The target is a phage-related protein from Bacillus, possibly a single domain of it. Its site is a mostly helical surface where acidic side chains surround a hydrophobic patch, and the binder is a 94-residue helical miniprotein.

Target sequence: MIKIELINAKGEKETHTQSFINTRKFRSVLEFAAKVEDESNPLSELEQLDEMIMLVANLFDTDAVTFDTILDGVEGSKIAEVLQEIIGDVVGQKETQVQKEENRTELKKTVAKKKK

Starting binder: MSEEELLEIFEEFAIEIFEEAEEKVKKNYEKNKDNPAKSAWNLAYHKSVTRMRIRDLRKEVEKYNSDPELVKKLKELAKELKEYYFEKWKKIIQ

Predicted starting complex, target first:
């Protein structure tokens, strides 16, 4: 589950959540993370921020979370930290799933060795 | 302004950029000790932002003196600082 708090045009705080992150969304997050890590083609700070806003907006199914509502509804001094945290929460879901698969694989290898 | 003065100014401002980013790396690690993938993402993010800010700093210094030998020294100094700080950050999150 990911969530974002936005200040709407009336100055009211809105909290939006997204429980289900489908494979297409998850893949987009991993592709962006790989781009950030790639030193050969660095993004400018503004380019990276804009891409992070677009990426996070697409993680939420609700039309209330868009590029513009994020840009207008998150305090400018905090927006990079907010987006970084949300992306990290999605990436962190992959670690949990990958760790579970690795544990099952190691168990299978241990069982196979003992049958010999 | 002399080559040596520009190198000193660059180094001083560059260290400040790295030290500020280091504080954010430490903060992210403290919050996310139990999640290696999230910690690795946070580190990658801060390394990316820091590389961009150091490059921009170097280009600002080059506006005052664009002598190729000075630019080479600026790039070498940036590389040394980056190697020192990025290795230090990697150890912080281990």
């Amino acid at each position: 589950m990911i969530k974002i708090e936005l200040i709407n045009a009336k100055g009211e705080k809105e909290t939006h959540t997204q429980s289900f992150i489908n494979t297409r969304k998850f893949r987009s997050v991993l592709e962006f993370a790989a781009k950030v890590e790639d030193e050969s083609n660095p993004l400018s700070e503004l380019e990276q921020l804009d891409e992070m806003i677009m990426l996070v907006a697409n993680l939420f199914d609700t039309d209330a979370v868009t590029f513009d509502t994020i840009l207008d509804g998150v305090e400018g001094s905090k927006i990079a930290e907010v987006l970084q945290e949300i992306i990290g929460d999605v990436v962190g879901q992959k670690e949990t799933q990958v760790q579970k698969e690795e544990n099952r694989t190691e168990l299978k290898k241990t069982v196979a060795k003992k049958k010999k | 302004m002399s080559e040596e003065e520009l190198l000193e100014i660059f180094e001083e401002f560059a260290i400040e950029i790295f030290e500020e980013a280091e504080e954010k790396v430490k903060k992210n690690y403290e919050k996310n000790k139990d999640n290696p993938a999230k910690s690795a993402w946070n580190l990658a993010y801060h390394k990316s932002v820091t590389r961009m800010r150091i490059r921009d700093l170097r280009k600002e210094v080059e506006k005052y003196n664009s002598d190729p030998e000075l630019v080479k020294k600026l790039k070498e100094l940036a590389k040394e600082l980056k190697e020192y700080y990025f290795e230090k950050w990697k150890k912080i999150i281990q």

All structures and binding effects here are model predictions, which experiments might not bear out. Each variant is compared with the parent, the best design up to that point.

## Variant 1: P36V and R53K

Both positions lie in the binder's second helix, where P36 grazes target E95 and R53 grazes target E45. Predicted affinity falls sharply. No reliable binding pose emerges, and such light contacts do not explain why. The starting design remains the parent.

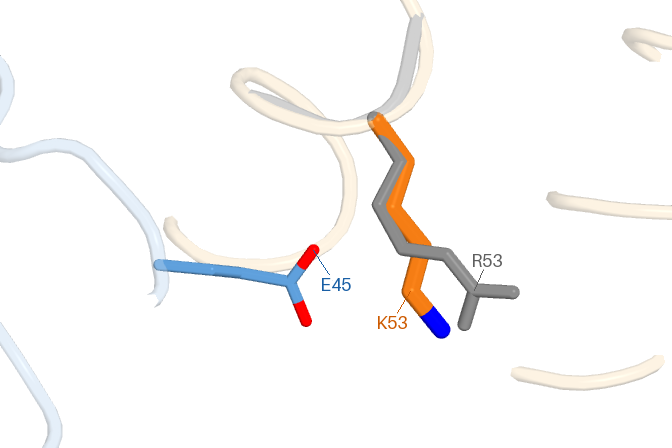
R53K near target E45, overlaid on the parent's pose, with the old side chain gray, the new one orange and target residues blue. Only one of the repeated predictions is pictured each time, with dashes for its possible hydrogen bonds; the description keeps to bonds found in a majority of the models.

## Variant 2: N65S and K72E

Binder N65 sits in a loop and K72 in the third helix, neither in lasting contact with the target. The pair is predicted to improve binding. The new residues also stay clear of the target, so contacts cannot account for the gain. Both mutations are carried forward.

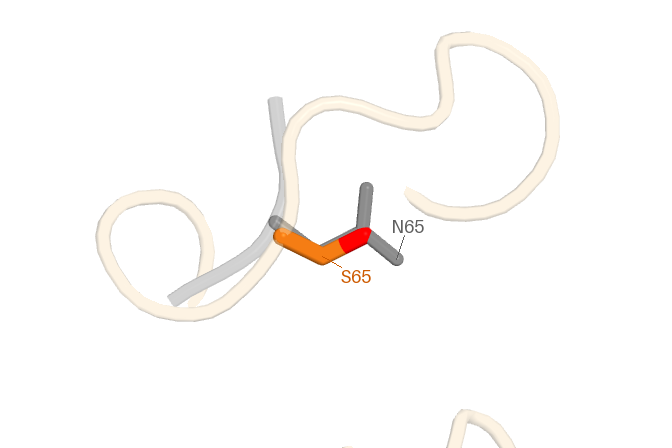
N65S, with no target residue near enough to draw.

## Variant 3: K31R and N42R

K31, in the binder's first helix, forms a salt bridge with target E85, and N42, in the second, hydrogen-bonds to target Q84. Computed binding goes down steeply. R31 pairs with target E81 and E85, and R42 also reaches E85, but only rests against Q84. Binder R53 loses the salt bridge it makes to target E45 in the parent. Added charge pairs apparently cannot make up for these losses, and the parent stands.

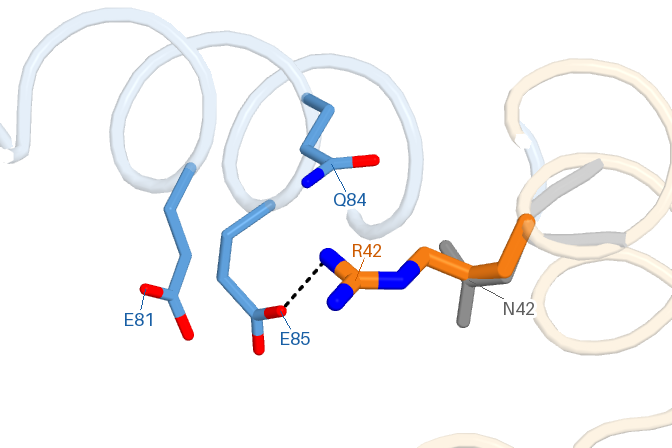
N42R beside target E81, Q84 and E85.

## Variant 4: A37Q and K38E

Early in the binder's second helix, A37 packs against target V91 and E95. K38 lies on target G88 and forms salt bridges with E85 and D89. Predicted affinity falls a long way, and no dependable pose is found. A glutamate facing these acidic residues probably turns attraction into repulsion, though the bulkier Q37 may contribute. Neither is kept.

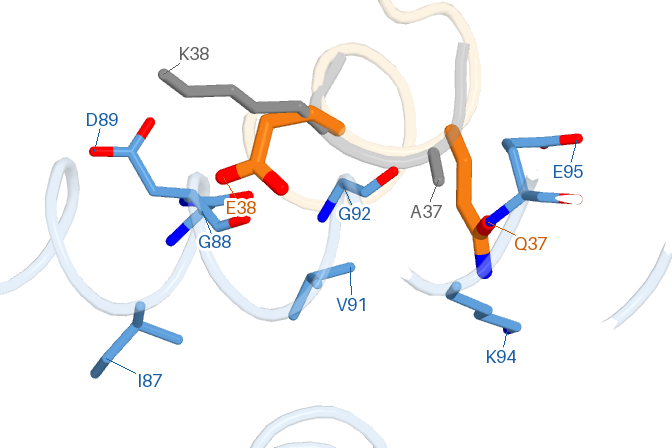
A37Q and K38E on the parent's pose, near target G88, D89, V91 and E95.

## Variant 5: N35M and N42G

Binder loop residue N35 brushes target G92, while N42 hydrogen-bonds to target Q84. These mutations are predicted to impair binding severely, leaving the pose uncertain. Glycine cannot make that side-chain bond and tends to loosen helices, a plausible cause that cannot be separated from N35M. The parent is retained.

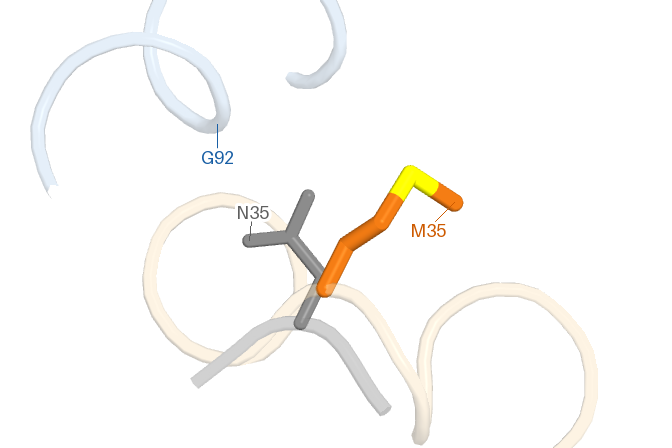
N35M near target G92, overlaid on the parent's pose.

## Variant 6: N32I and R53Y

N32, in the binder's first helix, has no persistent target contact, and R53 pairs with target E45. Computed binding goes far down, with no trustworthy pose, and the variant is dropped. Tyrosine removes the positive charge facing E45. Yet the variant with lysine here also fared poorly, so charge may not be the whole story, and neither mutation is tested alone.

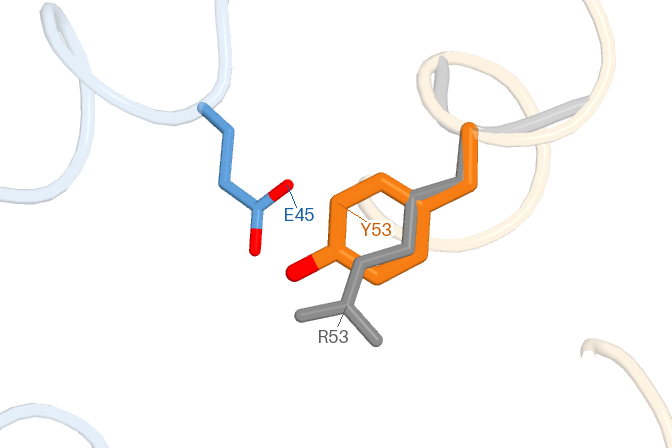
R53Y near target E45, overlaid on the parent's pose.

## Variant 7: Y45H

Midway along the binder's second helix, Y45 packs against target Q48, M52 and Q84. With this mutation alone, predicted affinity falls sharply and the complex has no well-defined pose. The smaller, more polar histidine ring probably covers the surface around target M52 poorly. Tyrosine stays.

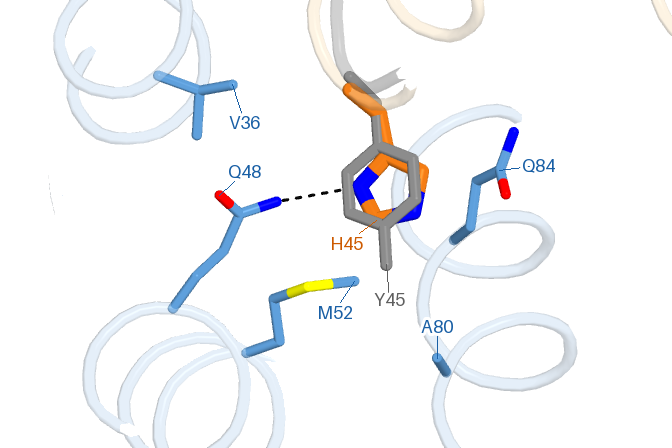
Y45H among target V36, Q48, M52, A80 and Q84.

## Variant 8: A37S and W41F

Binder A37 touches target V91 and E95. W41, a helical turn away, lies against target F32, A33, V36, Q84, I87 and G88 and hydrogen-bonds to the Q84 backbone. The pair is predicted to impair binding greatly, and no reliable pose remains. Phenylalanine is smaller and lacks the indole NH, while serine puts a hydroxyl beside a valine. Either could be costly, and both are discarded.

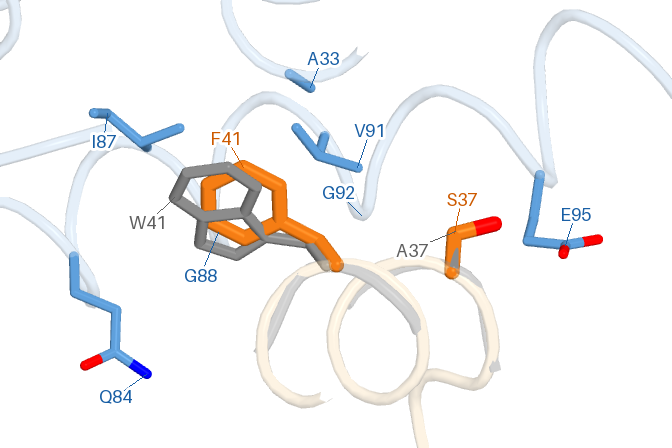
W41F and A37S on the parent's pose, near target A33, Q84, I87, G88 and V91.

## Variant 9: H46Q and M52A

In the binder's second helix, H46 barely reaches target Q84 and M52 rests on target S44. Predicted affinity rises. Q46 still only grazes Q84, while A52 packs against both S44 and E45. A short side chain may let the helix settle closer to the target here, although H46Q could share the credit. This becomes the parent.

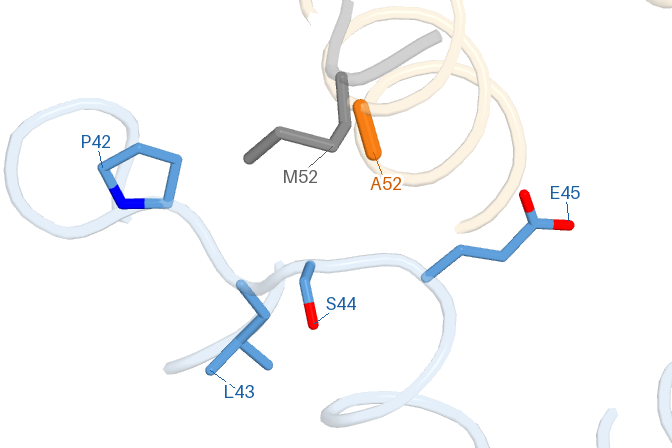
M52A beside target P42, L43, S44 and E45.

## Variant 10: W41Y and R55Q

Binder W41 fills the hydrophobic patch and bonds to the backbone of target Q84. R55, late in the same helix, skims target loop residues P42, L43 and S44. Computed binding goes down heavily. Y41 reaches target V91 but loses F32, V36 and the backbone bond, and Q55 has no lasting contact. As with phenylalanine, a smaller ring may be a poor substitute for indole, though both tests include a second mutation. The parent is unchanged.

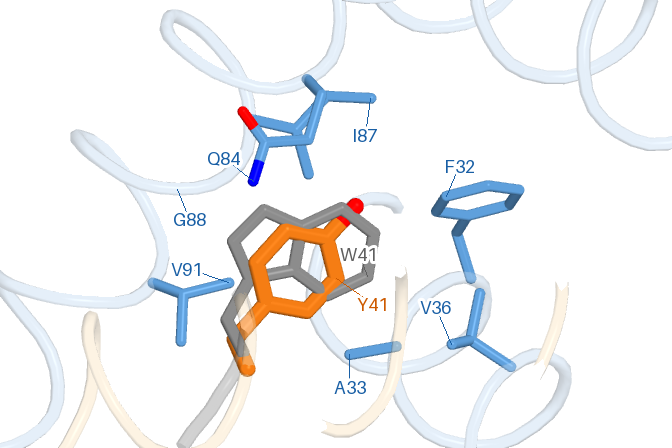
W41Y among target F32, A33, V36, Q84, I87, G88 and V91.

## Variant 11: K24D and K38R

K24, in the binder's first helix, lightly touches target E81, and K38 bridges target E85 and D89. Predicted affinity falls. D24 makes no steady contact, and R38 keeps G88 and D89 but loses E85. Lysine may fit between these carboxylates better, or the added negative charge at binder position 24 may be unwelcome. Both lysines stay.

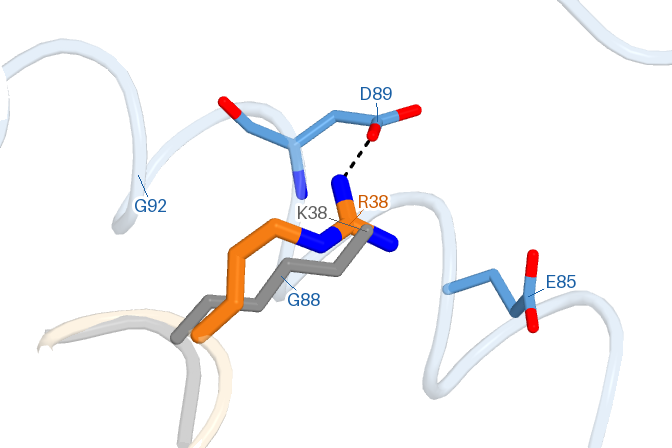
K38R near target E85, G88, D89 and G92.

## Variant 12: K31N and S48V

Binder K31 pairs with target E85, and S48, in the second helix, hydrogen-bonds to target Q48. A large fall in predicted affinity follows, with no dependable pose. Asparagine gives up the charge and valine the hydroxyl, so either loss could be responsible. Neither goes forward.

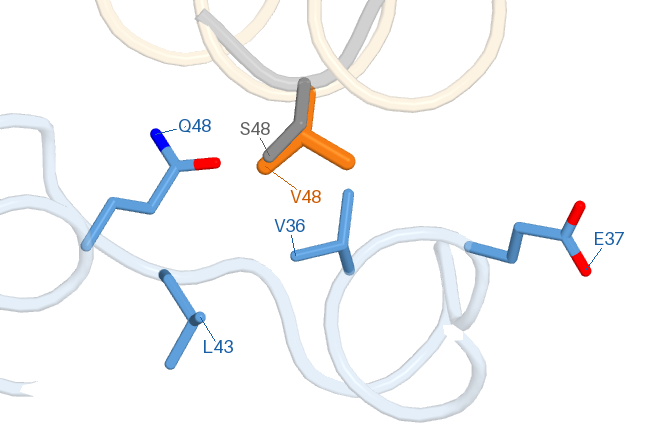
S48V on the parent's pose, near target V36, E37, L43 and Q48.

## Variant 13: S48F

Here binder S48, the hydrogen-bond partner of target Q48, changes alone. Phenylalanine is predicted to impair binding severely, and the pose is again uncertain. The ring cannot replace the hydrogen bond and probably crowds a spot suited to a small residue. Serine is retained.

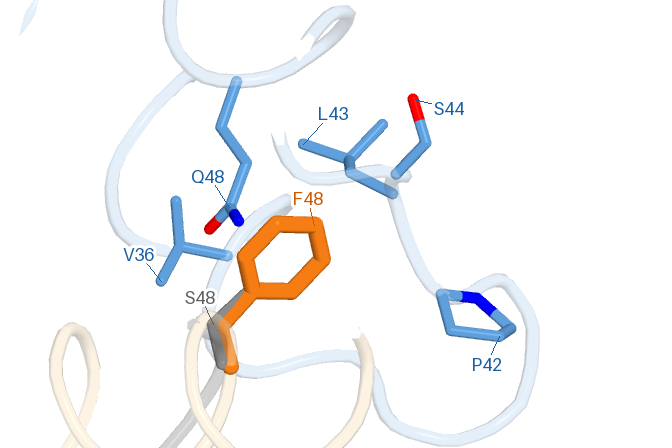
S48F on the parent's pose, near target V36, P42, L43, S44 and Q48.

## Variant 14: R51N

From the binder's second helix, R51 hydrogen-bonds to the backbone of target V36 and packs against E39, forming a salt bridge with it. Computed binding is about unchanged. N51 holds no lasting target contact, so the arginine's interactions seem to add little, perhaps because water competes for them. With no gain, the parent keeps R51.

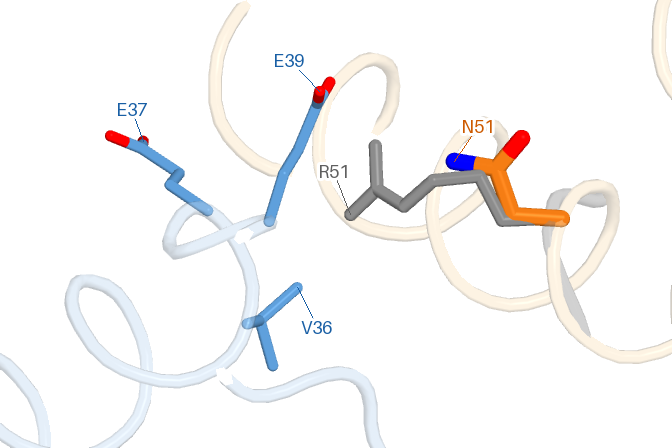
R51N near target V36, E37 and E39.

## Variant 15: A44H and A52Y

On the binder's second helix, A44 packs against target E37 and A52 against target S44 and E45. Predicted affinity falls steeply, and no reliable pose is found. Rigid rings at these close contacts may hold the helix away from the target, though their separate effects are unknown. The alanines remain.

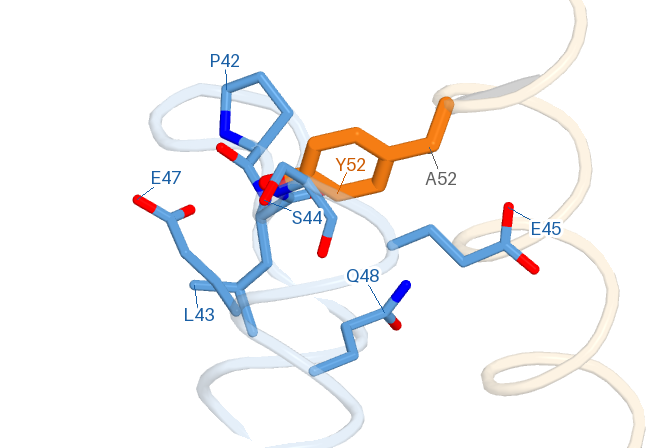
A52Y on the parent's pose, near target P42, L43, S44, E45 and Q48.

## Variant 16: Y45M and S48Y

Binder Y45 rests on target M52 and Q84, and S48 bonds to target Q48. Computed binding goes far down. M45 adds contacts with target F32 and V36, and Y48 touches target F32, V36, N41 and Q48 and hydrogen-bonds to E51. However, binder W41 stops packing on target Q84, A44 leaves target E37, and D56 comes near the like-charged target E45. The bulk at position 48 may shift the helix, with Y45M possibly contributing. The variant is set aside.

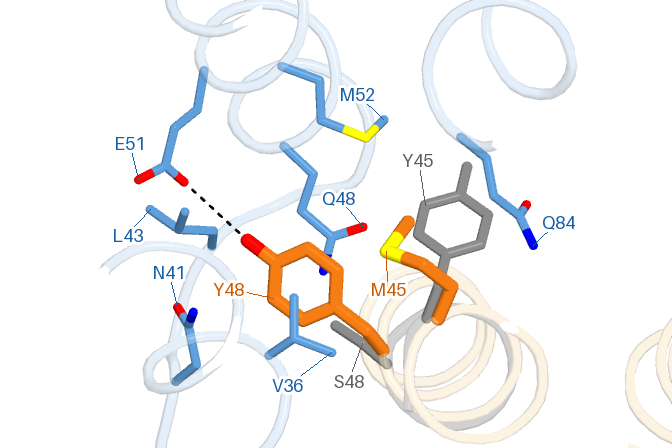
Y45M and S48Y among target V36, N41, Q48, E51, M52 and Q84.

## Variant 17: S39T

S39 lies in the binder's second helix without any persistent target contact. Predicted affinity rises. T39 makes no steady contact either, so the interface offers no explanation, and any effect is presumably indirect. The mutation joins the parent.

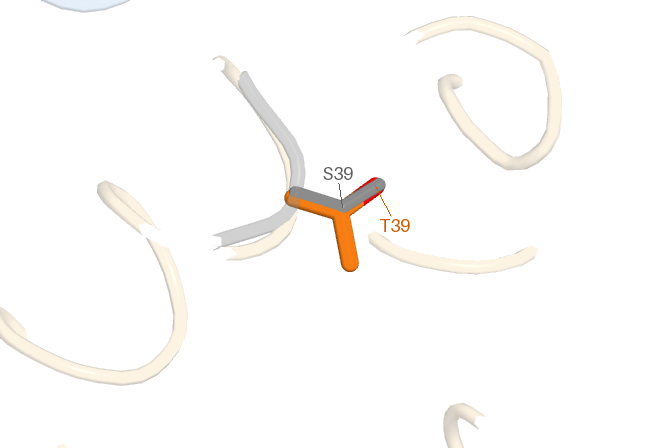
S39T, with no target residue within drawing range.

## Variant 18: A37F

Binder A37 packs against target V91. This mutation is predicted to impair binding. F37 extends to target K94 and E95, and binder R55 gains contact with target P42, but binder K38 loses its salt bridge to target E85. The ring may displace its neighbor, costing more than the added packing returns. Alanine stays.

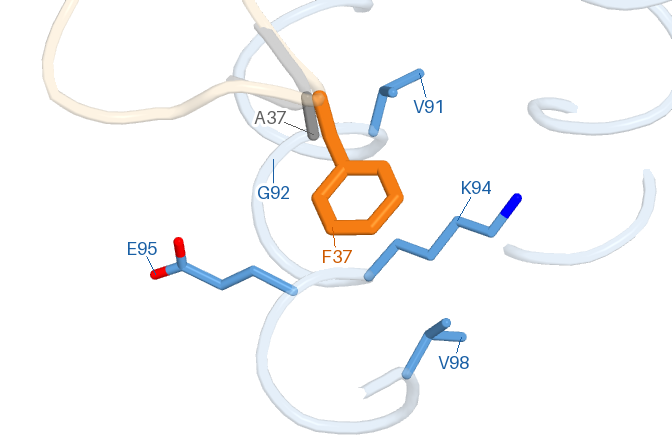
A37F near target V91, G92, K94, E95 and V98, with the parent overlaid on the new pose.

## Variant 19: N28L and V49L

N28, in the binder's first helix, grazes target Q84, and V49, in the second, grazes target E45 and Q48. Computed binding goes up. L28 still barely touches Q84, but L49 packs against E45. Binder S48 gains a backbone-mediated hydrogen bond with target Q48, and R55 packs on target P42. Leucine's longer reach and helical preference may seat the helix better, though neither mutation is isolated. Both are kept.

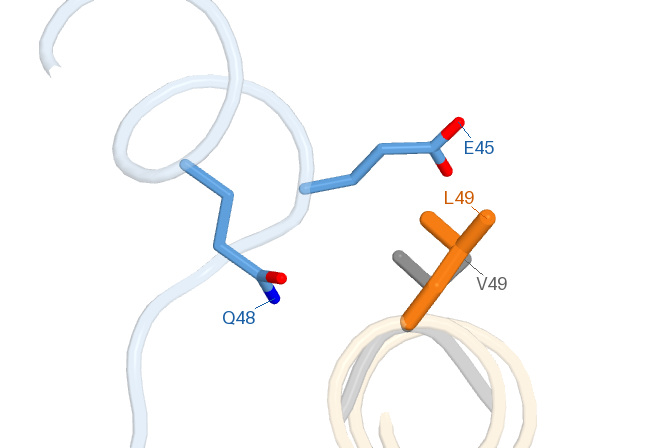
V49L beside target E45 and Q48.

## What the target wants

Variant 19 is the best design overall, carrying N28L, S39T, H46Q, V49L, M52A, N65S and K72E. Its predicted binding is far better than that of the start, and its interface is modelled with confidence.

Final binder: MSEEELLEIFEEFAIEIFEEAEEKVKKLYEKNKDNPAKTAWNLAYQKSLTRARIRDLRKEVEKYSSDPELVEKLKELAKELKEYYFEKWKKIIQ

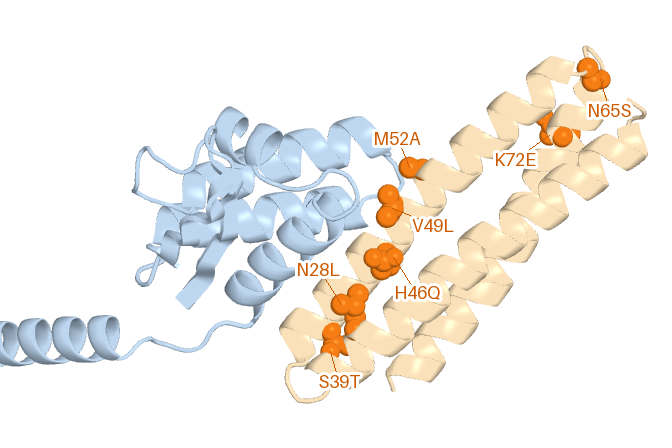
The final complex, with the target pale blue, the binder pale orange and side chains that differ from the start as orange spheres.

The predictions favor an interface carried by the binder's second helix. W41 supplies a large aromatic surface for the target patch around F32, V36 and I87, plus a hydrogen bond to the Q84 backbone. Y45 covers target M52 and Q84, and the amides of binder N42 and Q46 also bond to Q84. Small side chains suit the close approaches: alanine at binder positions 37, 44 and 52, and serine at 48, facing target Q48. Binder L49 packs against target E45.

Around this core, the predictions favor positive charges facing the target's acids: binder K31 toward E85, K38 toward E85 and D89, and R53 toward E45. Much of that evidence comes from paired mutations, and binder R51 appears dispensable despite its salt bridge.

The changes to avoid, by these predictions, are smaller rings at binder positions 41 and 45, bulk at 37 and 48 and probably at 44 and 52, and charge reversal at 38. Extra contacts do not ensure better computed binding when they come at the expense of existing ones, and some gains arise at positions with no steady target contact.